An antibody directed at this site on the divergent AAA domain protein from Bacillota had to accommodate a chemically mixed surface, where acidic loops lay beside helices bearing both basic and nonpolar side chains. The problem was to pair those charges and cover the nonpolar groups without burying polar atoms that lacked a partner. All structures and binding effects described here were predicted by computation, and none was measured in the laboratory.

Target sequence: MVDDVYKEVIAFANTNGGVIYIGYDNNGNSIGIDDVDATYTRLTNGIRDAISPDVTMFVHYTLQENKTIRVDVKEGSYKPYYLKTKGLKPSGVYVRQGASLAQA

Starting antibody Fv: VH: EVQLVESGGGLVQPGGSLRLSCAASGFTFDDYWIHWVRQAPGKGLEWVARIDPILGDTRYADSVKGRFTISADTSKNTAYLQMNSLRAEDTAVYYCSRKKVFYVPKLDVWGQGTLVTVSS VL: DIQMTQSPSSLSASVGDRVTITCRASQDVNLNVAWYQQKPGKAPKLLIYSASSLQSGVPSRFSGSRSGTDFTLTISSLQPEDFATYYCQQNYQTPWTFGQGTKVEIK

Modelled complex:
């Protein structure tokens, strides 16, 4: 299953929060991101624009020295959060089950 | 199902212009950056350019900077490579490929390529 | 720019042989190396990404490894369909760069 980063943010915001790592493989090895600055800009704009209600005050981004991105997601105050393109319905709402996930 | 199809190649004189298209189908175009990679006859692969179709952010190889412009139209699921001031050394098969945003870099799907020949 | 020096440029082998192709990066590229197979008249096909990860649908006889800036593609038992040209690629930073290729021919 290929995880969408936006769906992971939604899932954490709808539950107890969590951390997303961009630039790690499934074994926890740092791989790094090509064009990390461009990827960071795409990520911050994408999360802001794709998710409703506004999630931005519950999300913190850290550019790490190993060319990876850490995304800290707090539990949101205005649940449920959902993908704007799907609307407020089961297909657009995500929840987290189990351990946090690092994206490779 | 997942497909990239290049078009727009042909024979052009030195100093001429050509626009290539890379039409995407079977996947969410917005989730990917589009790359162009070329291969001169009998030679190896050379990366040319890439674009983030959502933000318009671009990168170019030094060999094409100032002459080539990559662009995208998300409403048409298509990327373009505008090639100006063409030279003989630009003769190649041009492939487009995709790289998923936020994931480890890899070019997992390629088109079949379109041939550009720059000759008098 | 990061240079990828690939060797050998060509080799001859028989079906069943173990084949090893190497690629050296001119600087650290972490694990950001991919390997592609290309047959005449066809687009490249991704085999290995992130130095050692096997792309979906690629036979398990293909493997990749890393030691520092040296990267290796191994075919454990060469099959008739494996006669092709192989390219390494760094995707650590733009411009992305490819090795010059290794042509694997029938002996």
């Amino acid at each position: 299953m290929v995880d969408d980063v936006y769906k992971e943010v939604i899932a954490f915001a709808n539950t107890n929060g969590g951390v997303i790592y961009i630039g790690y493989d499934n074994n926890g090895n740092s791989i790094g991101i090509d064009d990390v600055d461009a990827t960071y800009t795409r990520l911050t704009n994408g999360i802001r624009d794709a998710i409703s209600p506004d999630v931005t005050m519950f999300v913190h981004y850290t550019l790490q020295e190993n060319k990876t991105i850490r995304v800290d997601v707090k539990e949101g105050s205005y649940k449920p959060y959902y993908l704007k393109t799907k609307g407020l319905k089961p297909s657009g709402v995500y929840v987290r089950q189990g351990a946090s996930l690092a994206q490779a | 199902e997942v497909q990239l199809v290049e078009s727009g190649g042909g024979l052009v004189q030195p100093g001429g212009s050509l626009r290539l298209s890379c039409a995407a189908s079977g996947f969410t175009f917005d989730d990917y950056w589009i790359h162009w990679v070329r291969q001169a006859p009998g030679k190896g692969l050379e990366w040319v350019a890439r674009i983030d179709p959502i933000l318009g952010d671009t990168r170019y190889a030094d060999s094409v900077k100032g002459r080539f412009t990559i662009s995208a139209d998300t409403s048409k699921n298509t990327a373009y490579l505008q090639m100006n001031s063409l030279r003989a050394e630009d003769t190649a098969v041009y492939y487009c490929s995709r790289k998923k945003v936020f994931y480890v870099p890899k070019l997992d799907v390629w088109g079949q390529g379109t041939l550009v020949t720059v000759s008098s | 720019d990061i240079q990828m020096t690939q060797s050998p440029s060509s080799l001859s082998a028989s079906v069943g042989d173990r084949v090893t192709i190497t690629c050296r990066a001119s600087q650290d590229v972490n694990l950001n190396v991919a390997w592609y197979q290309q047959k005449p008249g066809k687009a490249p096909k991704l085999l290995i990404y992130s130095a050692s990860s096997l792309q979906s649908g690629v036979p398990s006889r293909f493997s990749g490894s890393r030691s520092g800036t040296d990267f290796t593609l191994t075919i454990s038992s060469l099959q008739p369909e494996d006669f092709a040209t192989y390219y390494c690629q760094q995707n650590y930073q733009t411009p992305w760069t490819f090795g010059q290729g290794t042509k694997v021919e029938i002996k």

Residues were numbered sequentially along each chain, not by an antibody convention. Binder residues are marked VH or VL, and all others belong to the target. Each mutant was built on the current lead, the best design up to that point.

## Mutant 1: VL 32 and 50

The first mutant had tryptophan in place of VL Asn32, which hydrogen-bonded to the backbone of target Ile31, and valine in place of VL Ser50, which rested against the same residue. If these mutations were made, binding would probably be severely compromised. No reliable pose emerged, and the starting design remained the lead. Lost hydrogen bonding or crowding around Ile31 may have been responsible.

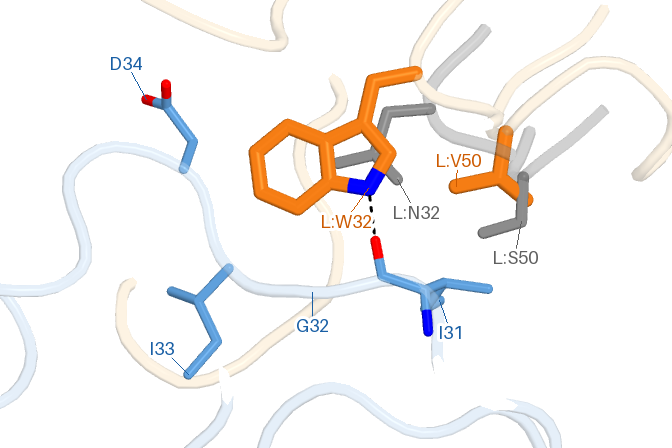
Tryptophan at VL 32 and valine at VL 50 near target Ile31 to Asp34, with old side chains gray, new ones orange and target residues blue. These views use one predicted model apiece and draw its polar contacts as dashes; the discussion ignores those that don't recur across predictions.

## Mutant 2: VH 55 and VL 94

Methionine was introduced in place of VH Leu55, which lay against helical Thr41 and Arg42, and serine in place of VL Thr94, which only grazed Asp35. The predicted effect on binding was an improvement, and this mutant became the current lead. VH Met55 contacted Arg42 and Asn45, while VL Ser94 stayed peripheral. VH Asp52 kept its salt bridge to Arg42 but no longer packed against it. The flexible methionine may have followed the helix better, although neither mutation was examined alone.

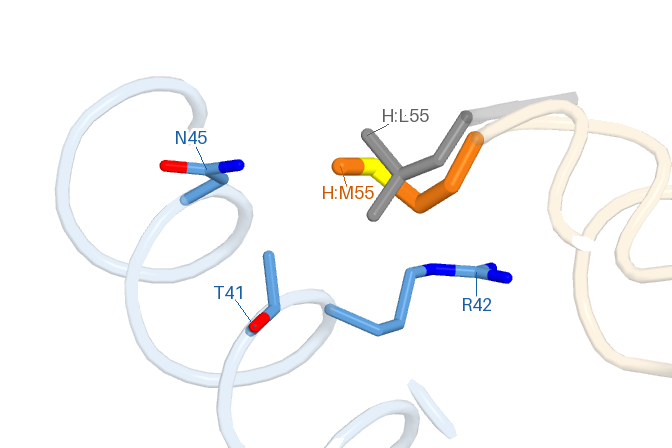
Methionine in place of VH Leu55, beside target Thr41, Arg42 and Asn45.

## Mutant 3: VH 30 and 102

This mutant carried glutamate in place of VH Asp30, whose backbone bonded to Arg42, and glycine in place of VH Phe102, whose ring sat among Val2, Val5, Tyr6, Ile22, Thr39, Arg42 and Leu43. Our calculations indicated that the pair strongly disfavored complex formation. The complex could not be modelled with confidence. Emptying a largely hydrophobic pocket was the likelier cause, since glutamate retained the backbone group used at VH 30.

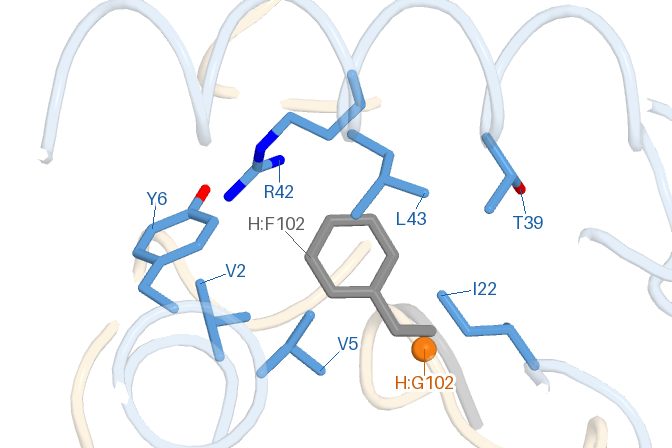
Glycine in place of VH Phe102, overlaid on the lead's pose among target Val2, Val5, Tyr6, Ile22, Thr39, Arg42 and Leu43.

## Mutant 4: VL 31 and 94

Isoleucine was put in place of VL Leu31, which touched target Ile31, and threonine in place of VL Ser94, at the fringe of Asp35. With these mutations, the design likely ranked below the current lead as a binder. Both positions kept their contacts, but VL Asn30 lost its bond to the backbone of target Ile31, and VL Asn32 and Ser50 no longer packed there. Branching near the backbone at VL 31 may have displaced these neighbors.

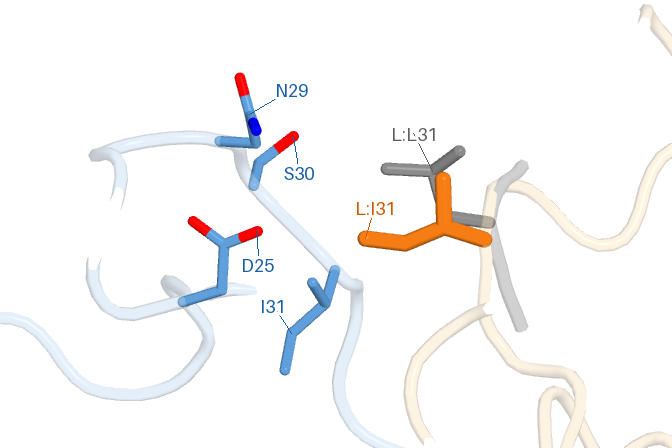
Isoleucine in place of VL Leu31, near target Asp25, Asn29, Ser30 and Ile31.

## Mutant 5: VH 99

The sole mutation was arginine in place of VH Lys99, the salt-bridge partner of Asp34. In the model, this mutant behaved as an improved binder, and it became the current lead. The bridge persisted, and new contacts joined VH Pro105 to Ile33 and VL Leu31 to Asn29. The longer side chain and broad guanidinium group probably met the carboxylate in a geometry that let adjacent loops settle closer.

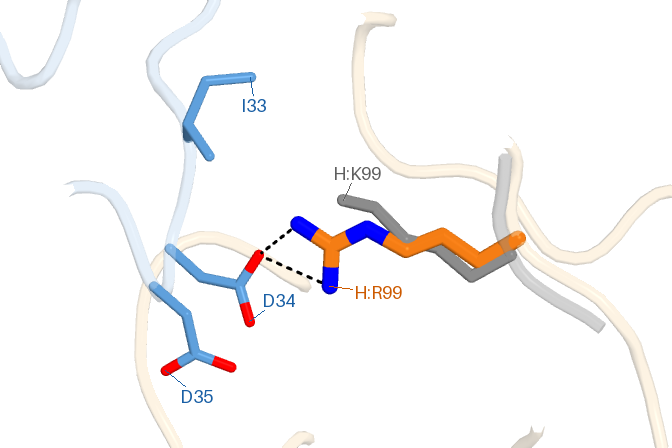
Arginine in place of VH Lys99, with target Ile33, Asp34 and Asp35.

## Mutant 6: VH 50 and VL 92

Methionine was placed at VH Arg50, which formed a salt bridge with Asp35, and arginine at VL Tyr92, which packed against Lys67 and bonded to it through the backbone. If tested, this mutant should come out about level with the current lead, which was retained. VH Met50 scarcely reached Asp35. VL Arg92 kept the Lys67 contacts and added hydrogen bonds to Asn66 and the Ile31 backbone, but brought like charges together, and VL Asn32 lost its own backbone bond. Gains and losses may have cancelled.

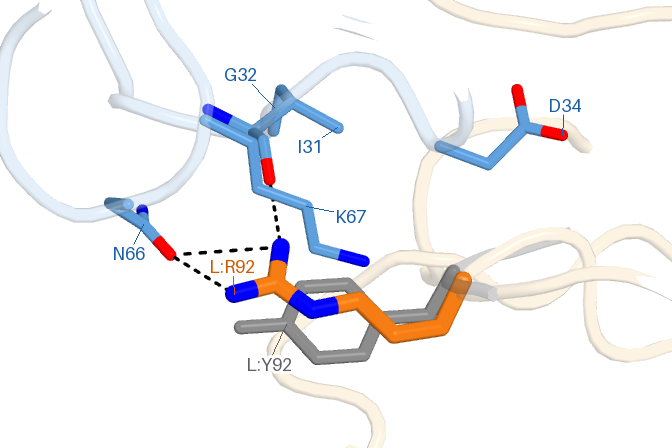
Arginine in place of VL Tyr92, near target Ile31, Gly32, Asp34, Asn66 and Lys67.

## Mutant 7: VL 30

Here arginine stood in place of VL Asn30, which hydrogen-bonded to the backbones of Ser30 and Ile31. If this mutation were made, binding would probably be weakened. The arginine bonded only to Ser30, and VH Val104 lost contact with Gly23. In this setting, the long side chain apparently gave up the short amide's hold on the loop without compensation.

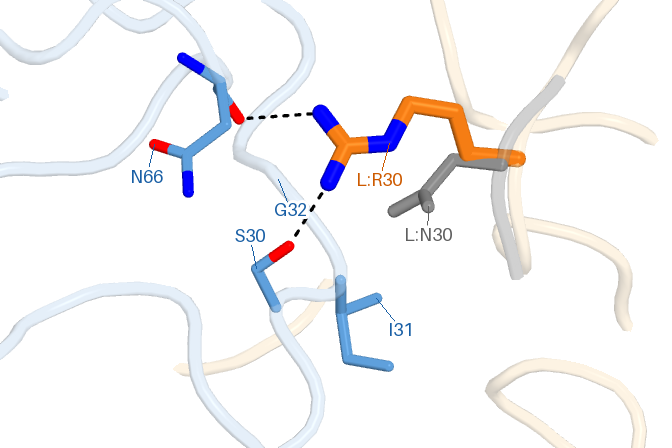
Arginine in place of VL Asn30, near target Ser30, Ile31, Gly32 and Asn66.

## Mutant 8: VH 59 and VL 50

Glutamine was introduced in place of VH Arg59, another salt-bridge partner of Asp35, and tyrosine in place of VL Ser50, beside target Ile31. The computed effect on binding was a large reduction. No dependable pose was found. The lost charge could have contributed, as could a bulky ring at a position where valine had also accompanied a steep decline.

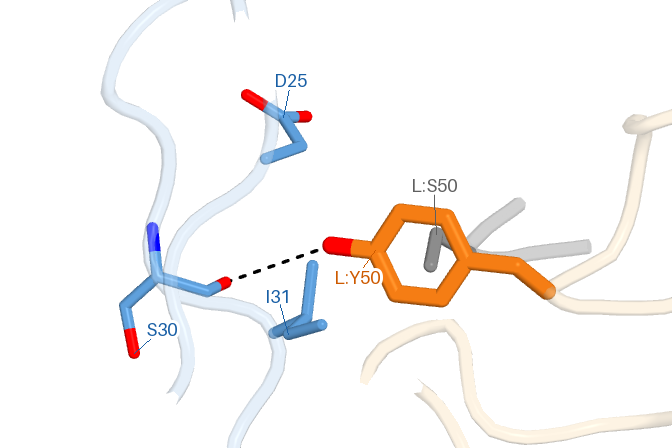
Tyrosine in place of VL Ser50, near target Asp25, Ser30 and Ile31.

## Mutant 9: VH 52, VL 31 and 91

This mutant combined asparagine in place of VH Asp52, which paired with Arg42; aspartate in place of VL Leu31, which covered Asn29 and Ile31; and serine in place of VL Asn91, marginally near Asp34. Our calculations indicated that the combination strongly disfavored association. The binding mode was left uncertain. Removing a salt bridge and setting a charge against nonpolar Ile31 were both plausible causes.

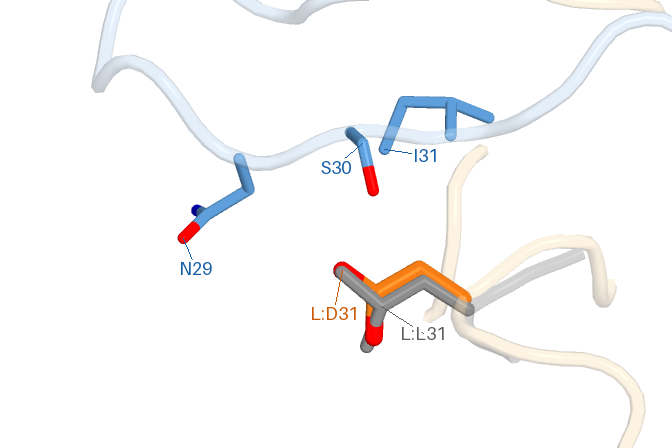
Aspartate in place of VL Leu31, overlaid on the lead's pose beside target Asn29, Ser30 and Ile31.

## Mutant 10: VH 103 and VL 30

Phenylalanine was put in place of VH Tyr103, which in the current lead only brushed Ile33, and lysine in place of VL Asn30, the partner of the Ser30 and Ile31 backbones. With both mutations, the design was predicted to rank below the lead. VH Phe103 remained marginal, VL Lys30 found no stable partner, and VH Pro105 left Ile33. The missing backbone hydrogen bonds offered the simplest explanation.

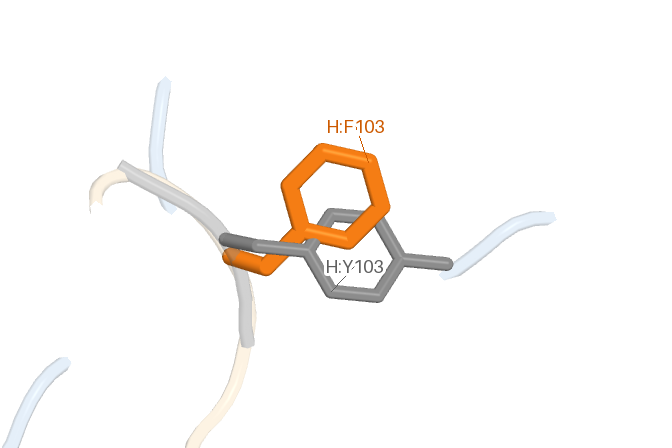
Phenylalanine in place of VH Tyr103, with no target residue close enough to be drawn.

## Mutant 11: VH 55 and VL 96

Isoleucine stood in place of VH Met55, which lay on Arg42, and tyrosine in place of VL Trp96, which packed against and hydrogen-bonded to Asp34. The mutant behaved computationally as a poorer binder. VH Ile55 touched Thr41 and Arg42, while VL Tyr96 touched both Asp34 and Asp35 but bonded to the latter. Other contacts formed at these aspartates as packing on Gly23, Asn29 and Ile31 was lost, suggesting an unprofitable shift across the site.

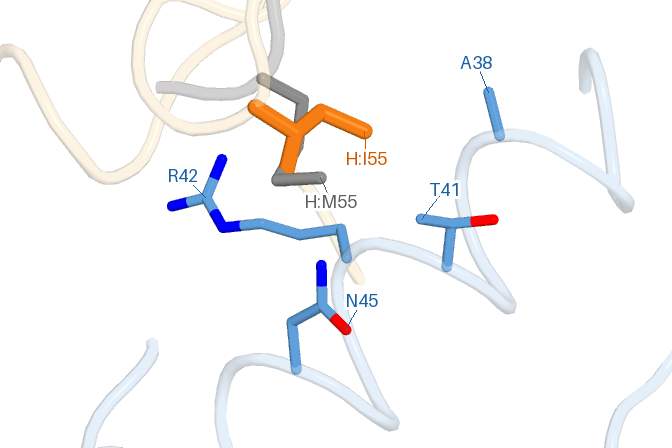
Isoleucine in place of VH Met55, near target Ala38, Thr41, Arg42 and Asn45.

## Mutant 12: VH 30 and 52, VL 96

Asparagine was introduced in place of VH Asp30 and serine in place of VH Asp52, both contacts of Arg42, with serine also in place of VL Trp96, a contact of Asp34. If tested, this mutant should fall far behind the current lead. It yielded no convincing pose. Stripping acidic groups from around Arg42 while uncovering Asp34 probably weakened separate parts of the interface at once.

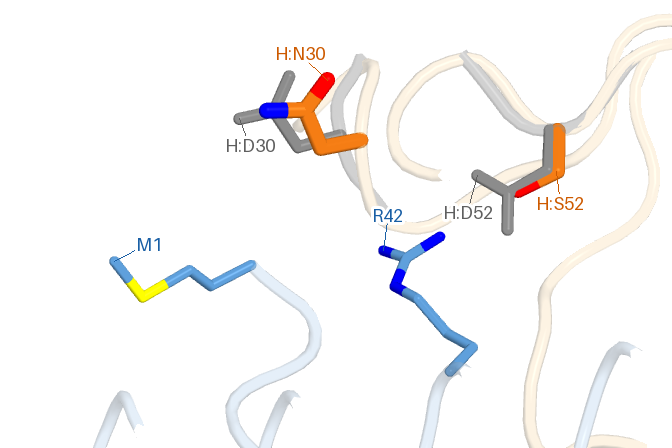
Asparagine at VH 30 and serine at VH 52, overlaid on the lead's pose near target Met1 and Arg42.

## Mutant 13: VH 57 and 104, VL 30

The mutations were tyrosine in place of VH Asp57, which skirted Ala38; threonine in place of VH Val104, which packed against Gly23 and Ile31; and aspartate in place of VL Asn30, which bonded to the loop backbone. If they were made, binding would probably be greatly impaired. VH Tyr57 gained Ala38 and Thr41, but VH Thr104 kept only Ile31, and both VL Asp30 and Asn32 lacked the former backbone bonds. Aspartate cannot donate as an amide does, which may have loosened this loop.

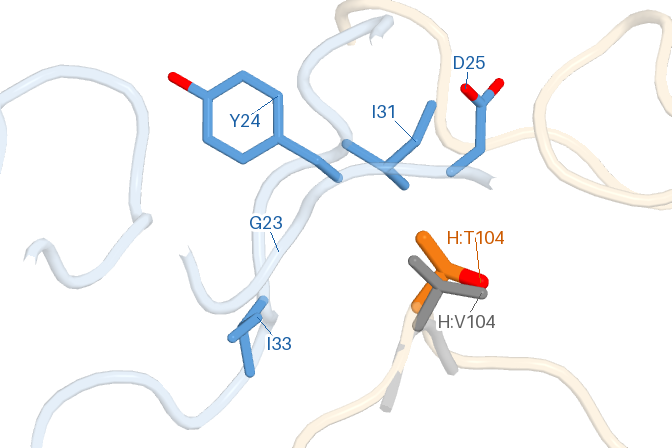
Threonine in place of VH Val104, near target Gly23, Tyr24, Asp25, Ile31 and Ile33.

## Mutant 14: VH 99 and 103

Glutamate was put in place of VH Arg99, the partner of Asp34, and glycine in place of VH Tyr103, at the edge of Ile33. The predicted effect was a marked reduction in binding. VH Glu99 pressed against Asp34, VH Gly103 held no steady contact, and packing on Val2 and Gly23 was lost. Repulsion between carboxylates was a likely cause, perhaps compounded by a more flexible CDR-H3.

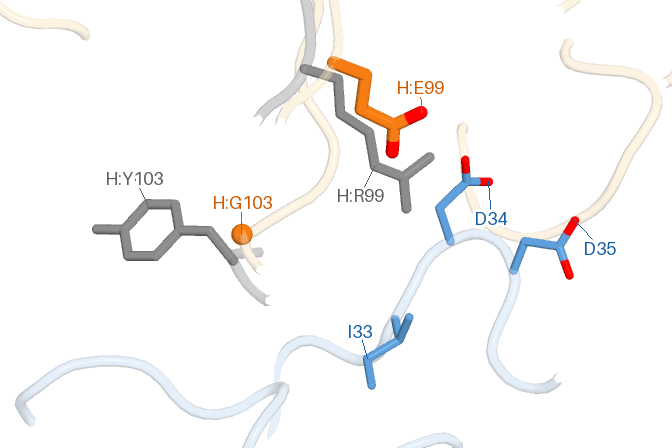
Glutamate at VH 99 and glycine at VH 103, with target Ile33, Asp34 and Asp35.

## Mutant 15: VH 52 and 99

This mutant had asparagine in place of VH Asp52 and lysine in place of VH Arg99, the respective salt-bridge partners of Arg42 and Asp34. Our calculations indicated that complex formation was heavily disfavored. No pose could be assigned confidently. Since earlier leads had docked with lysine at VH 99, suspicion fell mainly on the loss of VH Asp52, a loss shared with mutants 9 and 12.

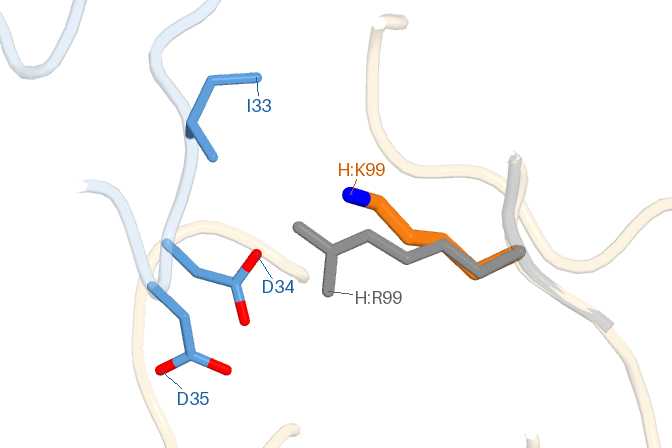
Lysine in place of VH Arg99, overlaid on the lead's pose near target Ile33, Asp34 and Asp35.

## Mutant 16: VH 57 and 105, VL 30

Asparagine was introduced in place of VH Asp57, at the margin of Ala38, with arginine in place of both VH Pro105, which rested on Ile33, and VL Asn30, which bonded to Ser30 and Ile31. The design likely ranked above the current lead as a binder, and replaced it. VH Asn57 packed against Ala38. VH Arg105 lay along Ile33 and Asp34, formed a salt bridge with the latter and bonded to the Gly32 backbone. VL Arg30 bonded to Ser30 and now also reached Ile31 and the Asn66 backbone. Because that mutation alone had been unfavorable, the gain probably depended on its companions, plausibly the added charge pairing at Asp34.

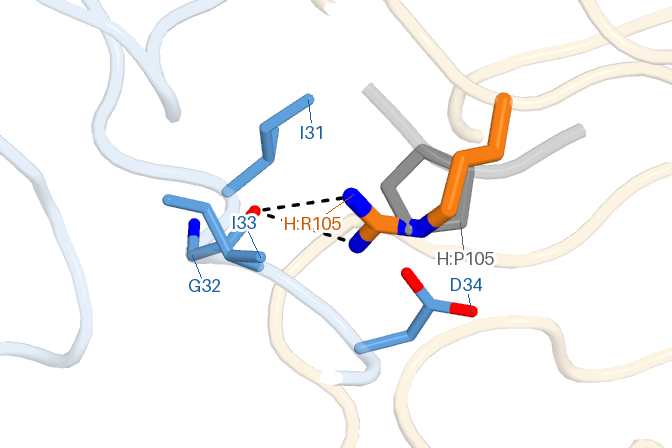
Arginine in place of VH Pro105, with target Ile31, Gly32, Ile33 and Asp34.

## Mutant 17: VH 55

Phenylalanine stood in place of VH Met55, which contacted Arg42 and Asn45. The modelled mutant behaved as a binder roughly equivalent to the current lead, and was not adopted. The ring kept both contacts and added Gly46. VH Trp33 gained Arg42 as VH Ile54 lost it, and VH Arg105 bonded to the Ile31 backbone as VL Asn32 ceased packing there. Contacts thus seemed to be redistributed without net benefit.

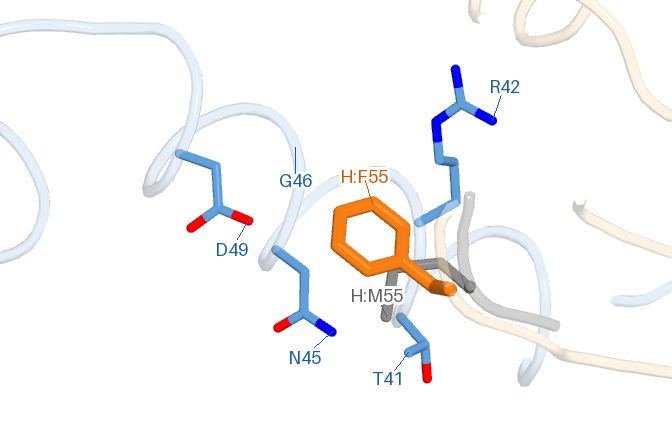
Phenylalanine in place of VH Met55, near target Thr41, Arg42, Asn45, Gly46 and Asp49.

## Requirements of the site

Mutant 16 was the best design overall, with a confidently modelled interface and predicted binding far better than at the start. It carried VH Met55, Asn57, Arg99 and Arg105, together with VL Arg30 and Ser94.

Final sequence: VH: EVQLVESGGGLVQPGGSLRLSCAASGFTFDDYWIHWVRQAPGKGLEWVARIDPIMGNTRYADSVKGRFTISADTSKNTAYLQMNSLRAEDTAVYYCSRRKVFYVRKLDVWGQGTLVTVSS VL: DIQMTQSPSSLSASVGDRVTITCRASQDVRLNVAWYQQKPGKAPKLLIYSASSLQSGVPSRFSGSRSGTDFTLTISSLQPEDFATYYCQQNYQSPWTFGQGTKVEIK

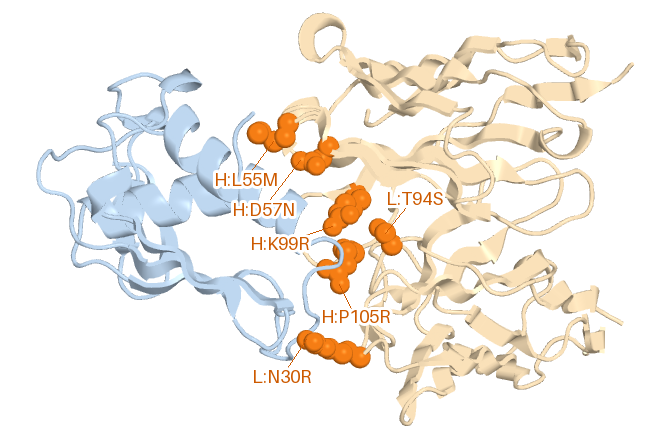
The final complex, with the target pale blue, the binder pale orange and side chains that differ from the start as orange spheres.

The predictions favored positive charge around the acidic loop, with arginines at VH 99 and 105 facing Asp34, alongside VL Trp96, and arginines at VH 50 and 59 facing Asp35. Of these, only the advantage of arginine over lysine at VH 99 was isolated, and VH Arg50 could be exchanged without net cost in one combination. On the helical side, they favored a carboxylate at VH 52 for Arg42, the ring of VH Phe102 in the hydrophobic pocket, and methionine or phenylalanine at VH 55 reaching Asn45. Around target Ile31, the preferred arrangement kept nonpolar VH Val104 and VL Leu31, a small VL Ser50 and the backbone hydrogen bond from VL Asn32. Arginine at VL 30 appeared useful or tolerable only in company with the mutations at VH 57 and 105.

The computed losses argued against neutralizing VH 52, emptying the pocket at VH 102, placing an acid at VH 99, VL 30 or VL 31, shrinking VL Trp96, or adding bulk at VL 32 and 50, although each of these cautions rested on mutants with several changes.